Mutating a minibinder against a Saccharospirillum DUF3024 protein

The target is a DUF3024 domain-containing protein from Saccharospirillum: MSASVENPVTLPEFVRRQAEHSLARFLEHRRRGIELTGQLYKTALVIQQTTPHPLTRETVTLPIALLNWHEDRWRLYFRGTRGRWLRVPDSPELSRPEPLLDAVYDDQLGIFWRQ

The starting design is a 90-residue minibinder: LNYLLNKLGKSILNGKFSEDSEEAKELVKEFKKRNPKKSKLKLKILKSILKYESSDGSSESEDVIDMDIGSESKEEKLLYFLEIIYKLFQ

The site spans the target's strands and neighboring loops. The binder's third helix lies over target Phe78, Pro89 and Leu109, its short strand pairs with target Trp85, and its fourth helix runs past target Arg79, Ile111 and Arg114. All structures and binding outcomes here are computed, and nothing has been measured. Each candidate is made from, and compared with, the best design so far, the incumbent. Mutated residues are always the binder's, and the partners they touch are the target's.

The first candidate is K44Y+E53Q+M67T+I84W. Lys44 forms a salt bridge with target Asp90, Glu53 engages Thr81 and Arg82, Met67 rests against Tyr41 and Leu66, and Ile84 touches Ile111. By the model, this candidate is far less likely to bind. It cannot be placed reliably on the target, so there are no contacts to tell us which mutation is responsible.

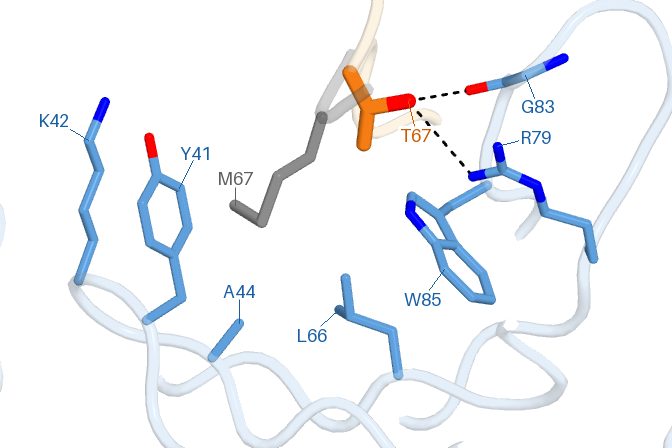
M67T is shown near target Tyr41, Leu66 and Trp85, with the old side chain gray, the new one orange and target residues blue. Each close-up shows one of several predicted models, with close polar atoms joined by dashes; the discussion ignores those that don't recur across predictions.

In E62R+I65L+E72K+L79H, the original Glu62 and Ile65 make backbone hydrogen bonds to target Tyr77 and Trp85 respectively, Glu72 pairs with Arg79, and Leu79 touches Leu55. The modelled interaction gets weaker. The binder shifts and His79 meets Pro54, while Leu65 loses the Trp85 bond and neither new positive side chain finds a steady partner. Disturbed strand pairing and the lost salt bridge probably both contribute.

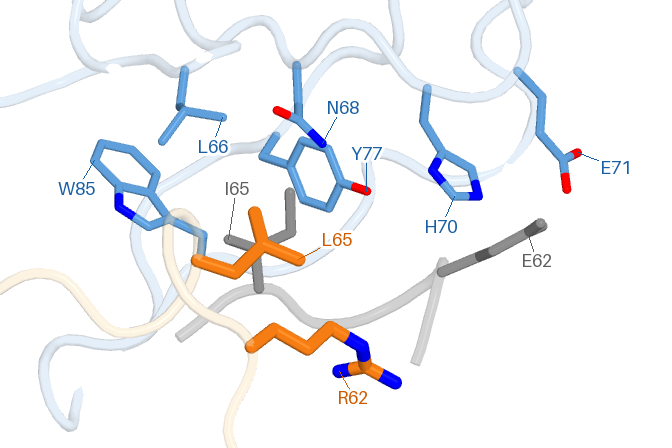
I65L and E62R are shown with target Glu71, Tyr77 and Trp85.

I45T+K77Q+Y80F changes Ile45, which lies on the target's hydrophobic patch around Phe78, Lys77, which grazes Arg79 and Arg82, and Tyr80, which contacts Arg79, Phe112 and Arg114. The set is computed to be favorable and becomes the incumbent. Thr45 keeps only Pro89, but Gln77 hydrogen bonds to the backbone of Arg82 and Gly83, and Phe80 settles against Pro54, Leu62 and Arg114. A neutral amide plausibly suits these arginines better than lysine, though no mutation is tested alone.

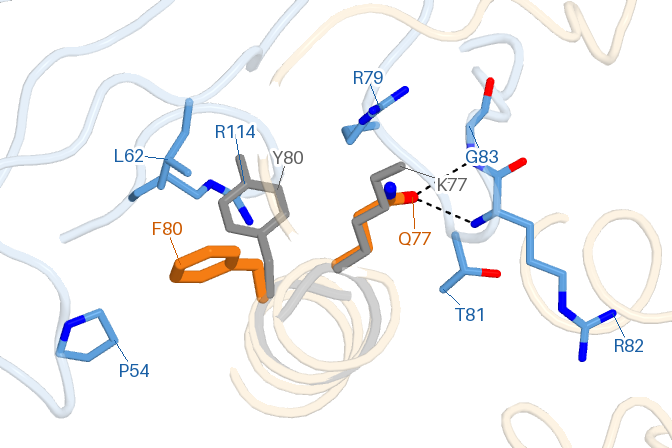
Y80F and K77Q are shown with target Pro54, Leu62, Arg82 and Arg114.

Next is E53Q+E72R+L79V. Glu53 hydrogen bonds to target Thr81, Glu72 pairs with Arg79, and Leu79 touches Leu55. The modelled interaction is essentially unchanged, and the incumbent stays. Gln53 retains a bond to Thr81, and Val79 touches Pro54 and Leu55. Arg72 sits near the like charge of Arg79 but bonds to the backbone of Gly80 and Thr81, so gains and losses may cancel.

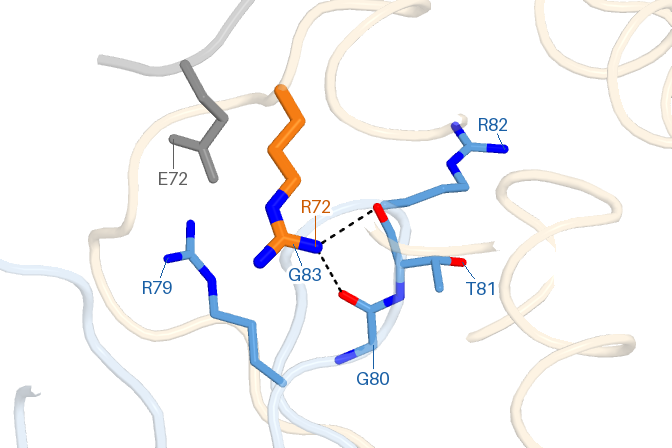
E72R is shown near target Arg79, Gly80 and Thr81, with the old binder laid onto the new pose.

E72M+F81R+E83D replaces the same Glu72, along with Phe81, which covers target Gly80, Thr81 and Leu86, and Glu83, which brushes Pro54. Binding becomes less likely, by the model. Met72 touches Leu62, Arg81 keeps only Gly80, and Asp83 pairs with Arg114. That new salt bridge apparently cannot repay the loss of the old one and of the aromatic packing.

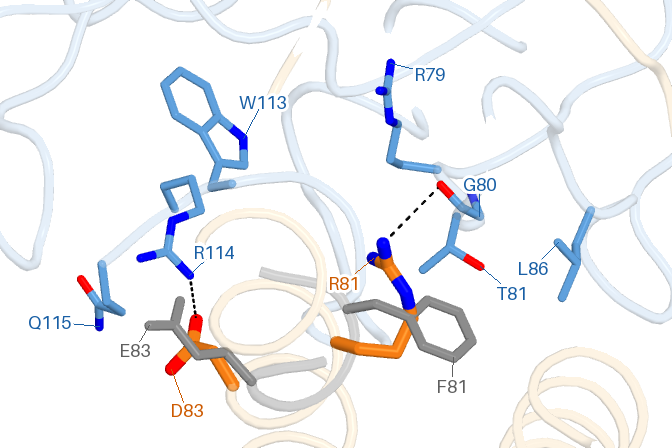
F81R and E83D are shown with target Gly80, Leu86 and Arg114.

With I12E+L13D+D66H+E72W, only Glu72 starts with substantial contacts, to target Pro63 and Arg79. The combination is computed to be unfavorable. Glu12 pairs with Arg82, His66 bonds to that residue's backbone, and Trp72 lies against Leu62, Pro63 and Arg79. These gains leave the result unexplained, though losing the Arg79 salt bridge or putting charges into the binder's first helix could be costly.

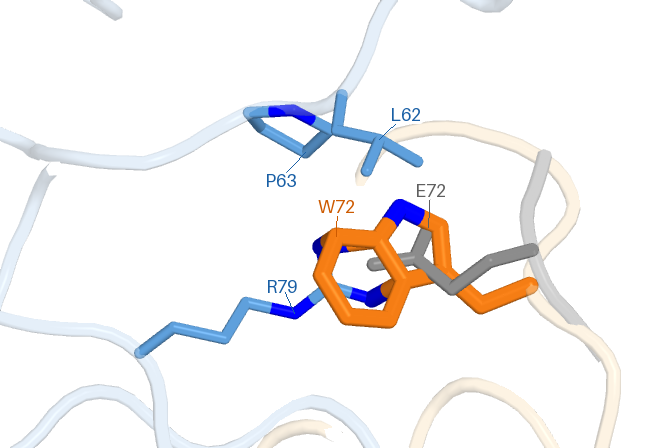
E72W is shown beside target Leu62, Pro63 and Arg79.

I65V+E72Q+Q77E+I84W alters Ile65 on target Asn68 and Tyr77, Glu72 at Arg79, Gln77 at Arg82 and Gly83, and Ile84 on Ile111 and Arg114. The modelled interaction gets much weaker. Val65 loses Asn68 and Gln72 loses the salt bridge, although Glu77 takes it over. Trp84 reaches Phe78 and Arg79, while binder Lys87 loses its bond to Gly110. Crowding by the indole is one possible cause.

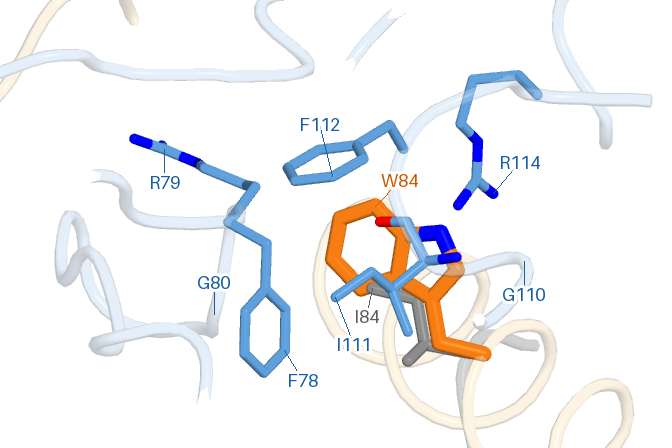
I84W is shown among target Phe78, Arg79 and Ile111.

In I49V+I65L+Q77N+F80L, Ile49 starts on target Phe78, Ile65 on Asn68 and Tyr77, Gln77 at Arg82 and Gly83, and Phe80 on Pro54, Leu62 and Arg114. The model makes this candidate less likely to bind. Val49 and Leu65 preserve their contacts, but Asn77 merely touches Thr81 and Leu80 keeps only Arg114. The smaller side chains in the fourth helix seem to lack the necessary reach.

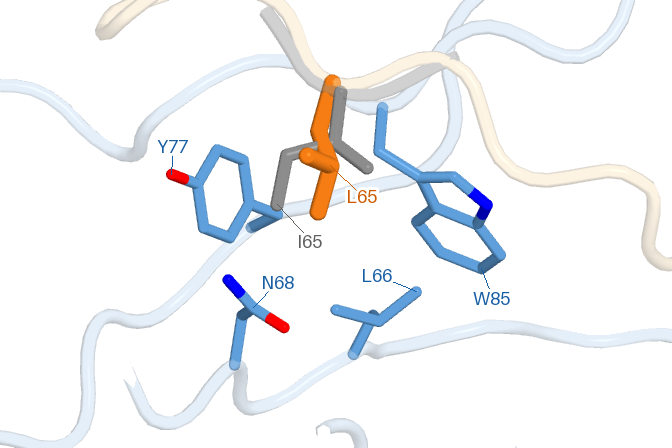
I65L is shown with target Leu66, Asn68, Tyr77 and Trp85.

L41I+V64I+D68A+E72R involves Leu41 on target Pro89, Asp90 and Leu109, Val64 on Arg84 and Leu86, Asp68 near Gly83, and Glu72 at Arg79. It is computed to be strongly unfavorable. Ile41 keeps its partners, but the binder shifts, Ile64 leaves its own, and Ala68 has none. Arg72 behaves much as it did when tolerated earlier, which casts suspicion on the other mutations, particularly V64I in the strand.

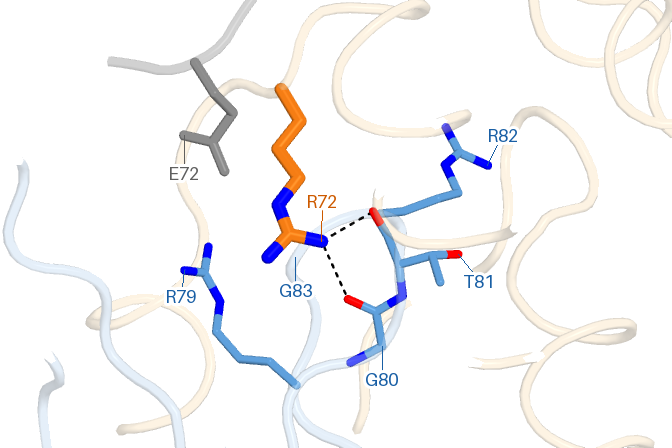
E72R is shown near target Arg79, Thr81 and Arg82, with the old binder laid onto the new pose.

D66W+F81H+I84V changes Asp66, which skims target Arg82 and Gly83, Phe81 on Gly80, Thr81 and Leu86, and Ile84 on Ile111 and Arg114. The result is a weaker modelled interaction. Trp66 leans on Arg84, His81 trades Leu86 for a bond to the Arg79 backbone, and Val84 keeps only Ile111. Reduced hydrophobic packing along the fourth helix may be the cost.

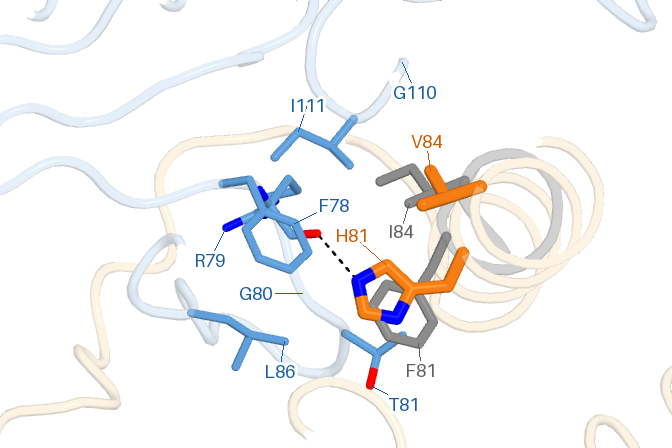
F81H and I84V are shown with target Arg79, Thr81 and Ile111.

L41Q+F80E+I84Y replaces Leu41 at target Pro89 and Leu109, Phe80 at Pro54, Leu62 and Arg114, and Ile84 at Ile111. Binding is far less likely, by the model. Gln41 bonds to the Pro89 backbone, and Glu80 and Tyr84 both make polar contacts with Arg114. Polar groups must shed water to enter an interface, and these bonds probably do not cover that expense.

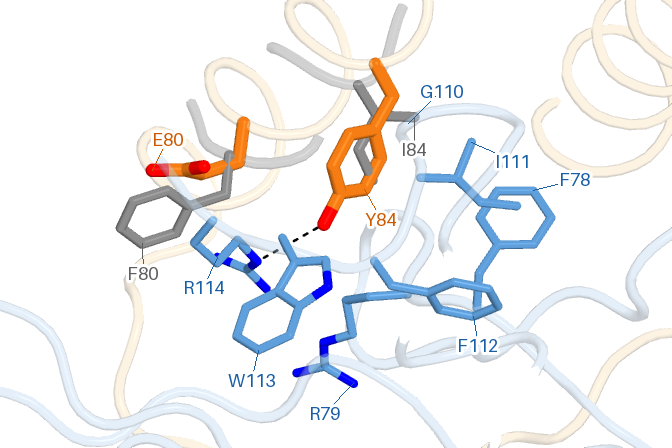
I84Y and F80E are shown with target Ile111, Phe112 and Arg114.

Before I65N+E76Q+K87R, Ile65 lies on target Tyr77 and pairs with Trp85, Glu76 bonds to His53, and Lys87 bonds to the backbone of Gly110 and Trp113. The mutations are computed to be unfavorable. Arg87 preserves the lysine's contacts, but Gln76 loses its bond and Asn65 disengages. Nearby backbone bonds to target Tyr77 and Arg87 also disappear, suggesting that a hydrophobic residue at binder position 65 holds the strand down.

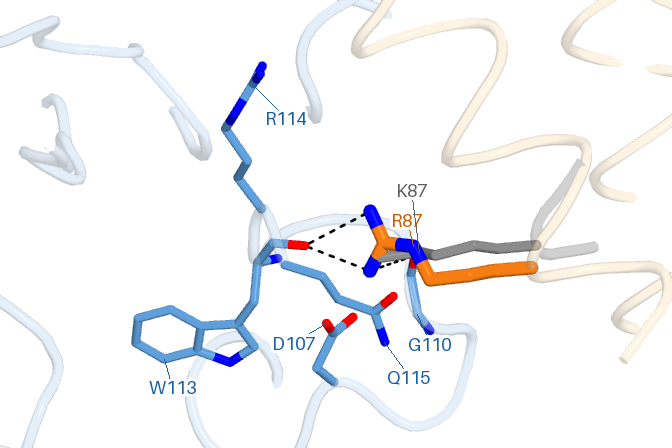
K87R is shown near target Gly110, Trp113 and Gln115.

L41A+I49N+I65H+E72G takes Leu41 from target Pro89 and Leu109, Ile49 from Phe78, Ile65 from Tyr77, and Glu72 from Arg79. The modelled interaction weakens greatly, and no dependable arrangement of the complex emerges. Removing several hydrophobic anchors and a salt bridge together is presumably too much, although their shares cannot be separated.

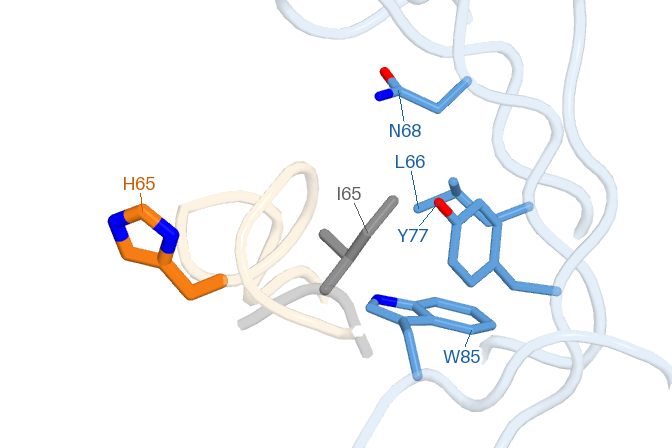
I65H is shown with target Asn68, Tyr77 and Trp85.

In L41K+T45I+M67G, Leu41 and Thr45 both start on target Pro89, and Met67 on Tyr41, Ala44 and Leu66. This candidate is less likely to bind, by the model. Ile45 regains Leu109 and Ile111, but Lys41 keeps only Leu109, and Gly67 only its backbone bond to Gly83. The packing lost at those two positions probably outweighs what isoleucine restores.

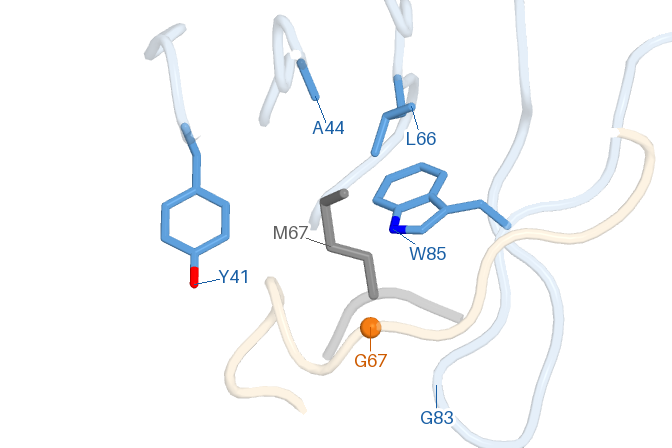
M67G is shown beside target Tyr41, Ala44 and Leu66.

K42L+Y52N+E53L changes Lys42, at the fringe of target Leu109, Tyr52, which contacts Arg84 and Leu86, and Glu53, which bonds to Thr81. The modelled interaction becomes weaker. Leu42 stays peripheral, Asn52 bonds to Thr81 and Arg82, and Leu53 scarcely reaches Thr81. The asparagine's new bonds seem an inadequate substitute for the original tyrosine and glutamate contacts.

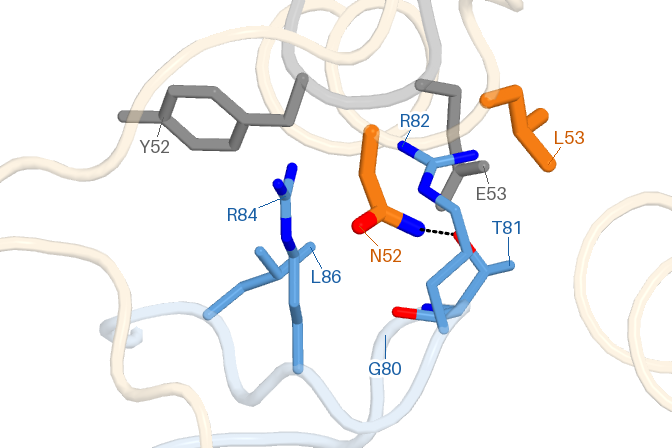
Y52N and E53L are shown near target Thr81, Arg82 and Leu86, with the old binder laid onto the new pose.

For D56P+D66I+E83K+K87R, the three acidic residues begin with little or no target contact, while Lys87 bonds to Gly110 and Trp113. The model makes this candidate more likely to bind, and it becomes the incumbent. Arg87 keeps those bonds and the other new side chains hardly engage, but binder Gly57 gains a bond to target Arg84, and binder Glu72 a salt bridge to Arg114. Proline may steady the loop, though the mutated residues' own contacts explain little.

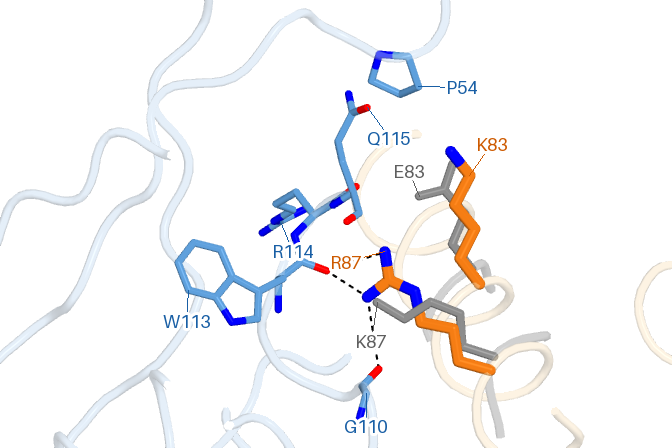
K87R and E83K are shown with target Pro54, Gly110 and Trp113.

M67F+G70S+K74L replaces Met67, on target Tyr41, Ala44 and Leu66, and two residues with no lasting target contact. It is computed to be highly unfavorable. The binder has no trustworthy placement, so contacts offer no explanation. Glycine allows unusual backbone angles, and losing it might distort the loop, but that is conjecture.

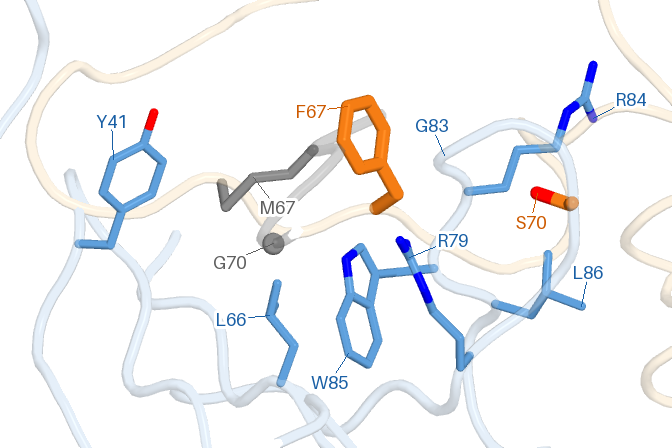
M67F and G70S are shown near target Tyr41, Leu66 and Trp85, with the variant laid onto the earlier design's pose.

S48T+M67F+L78V+F81V changes the same Met67, together with Ser48 and Leu78, which graze target Pro89 and Thr81 respectively, and Phe81 on Gly80 and Thr81. The modelled interaction gets stronger, and the mutations are kept. Phe67 lies against Tyr41, Val46 and Leu66 with its backbone bonds intact, Val81 retains both partners, and Thr48 and Val78 remain marginal. The ring may fill this hydrophobic patch better, so the preceding failure probably involves G70S, K74L or their combination with it.

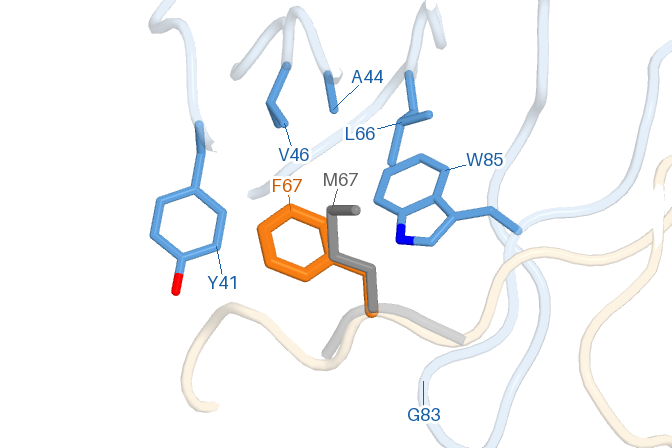
M67F is shown among target Tyr41, Val46 and Leu66.

This incumbent is the best design overall and, by the model, far more likely to bind than the start. It carries I45T+K77Q+Y80F, D56P+D66I+E83K+K87R and S48T+M67F+L78V+F81V: LNYLLNKLGKSILNGKFSEDSEEAKELVKEFKKRNPKKSKLKLKTLKTILKYESSPGSSESEDVIIFDIGSESKEEQVLFVLKIIYRLFQ

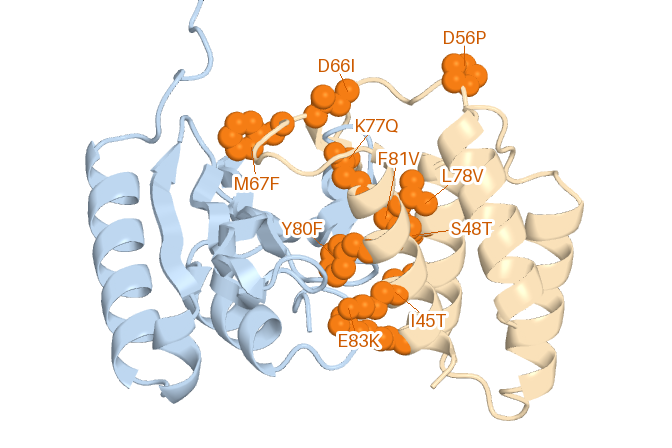
The final complex is shown with the target pale blue, the binder pale orange and side chains that differ from the start as orange spheres.

The predictions favor a binder whose backbone pairs with target Gly83, Trp85 and Arg87, supported by hydrophobic side chains: binder Val64 on target Leu86, Ile65 on Tyr77, and Phe67 or methionine on Tyr41 and Leu66. In the binder's third helix, they favor Leu41 and Ile49 over target Pro89, Leu109 and Phe78, Lys44 opposite Asp90, Tyr52 on Leu86, and a side chain at 53 that can hydrogen bond to Thr81.

Along the binder's fourth helix, the preferred pattern is Gln77 reaching the target's Arg82 backbone, Phe80 against Arg114, a nonpolar residue at 81, Ile84 on Ile111, and arginine or lysine at 87 for the backbone of Gly110 and Trp113. Binder Glu72 suits the nearby target arginines, although arginine is tolerated there in one combination.

Because the mutations come in groups, each preference is an inference. With that caution, the predictions argue against polar replacements at binder positions 41, 65 and 81, small residues at 67, large aromatics at 84, and new hydrogen bonds gained at the expense of strand pairing or hydrophobic packing.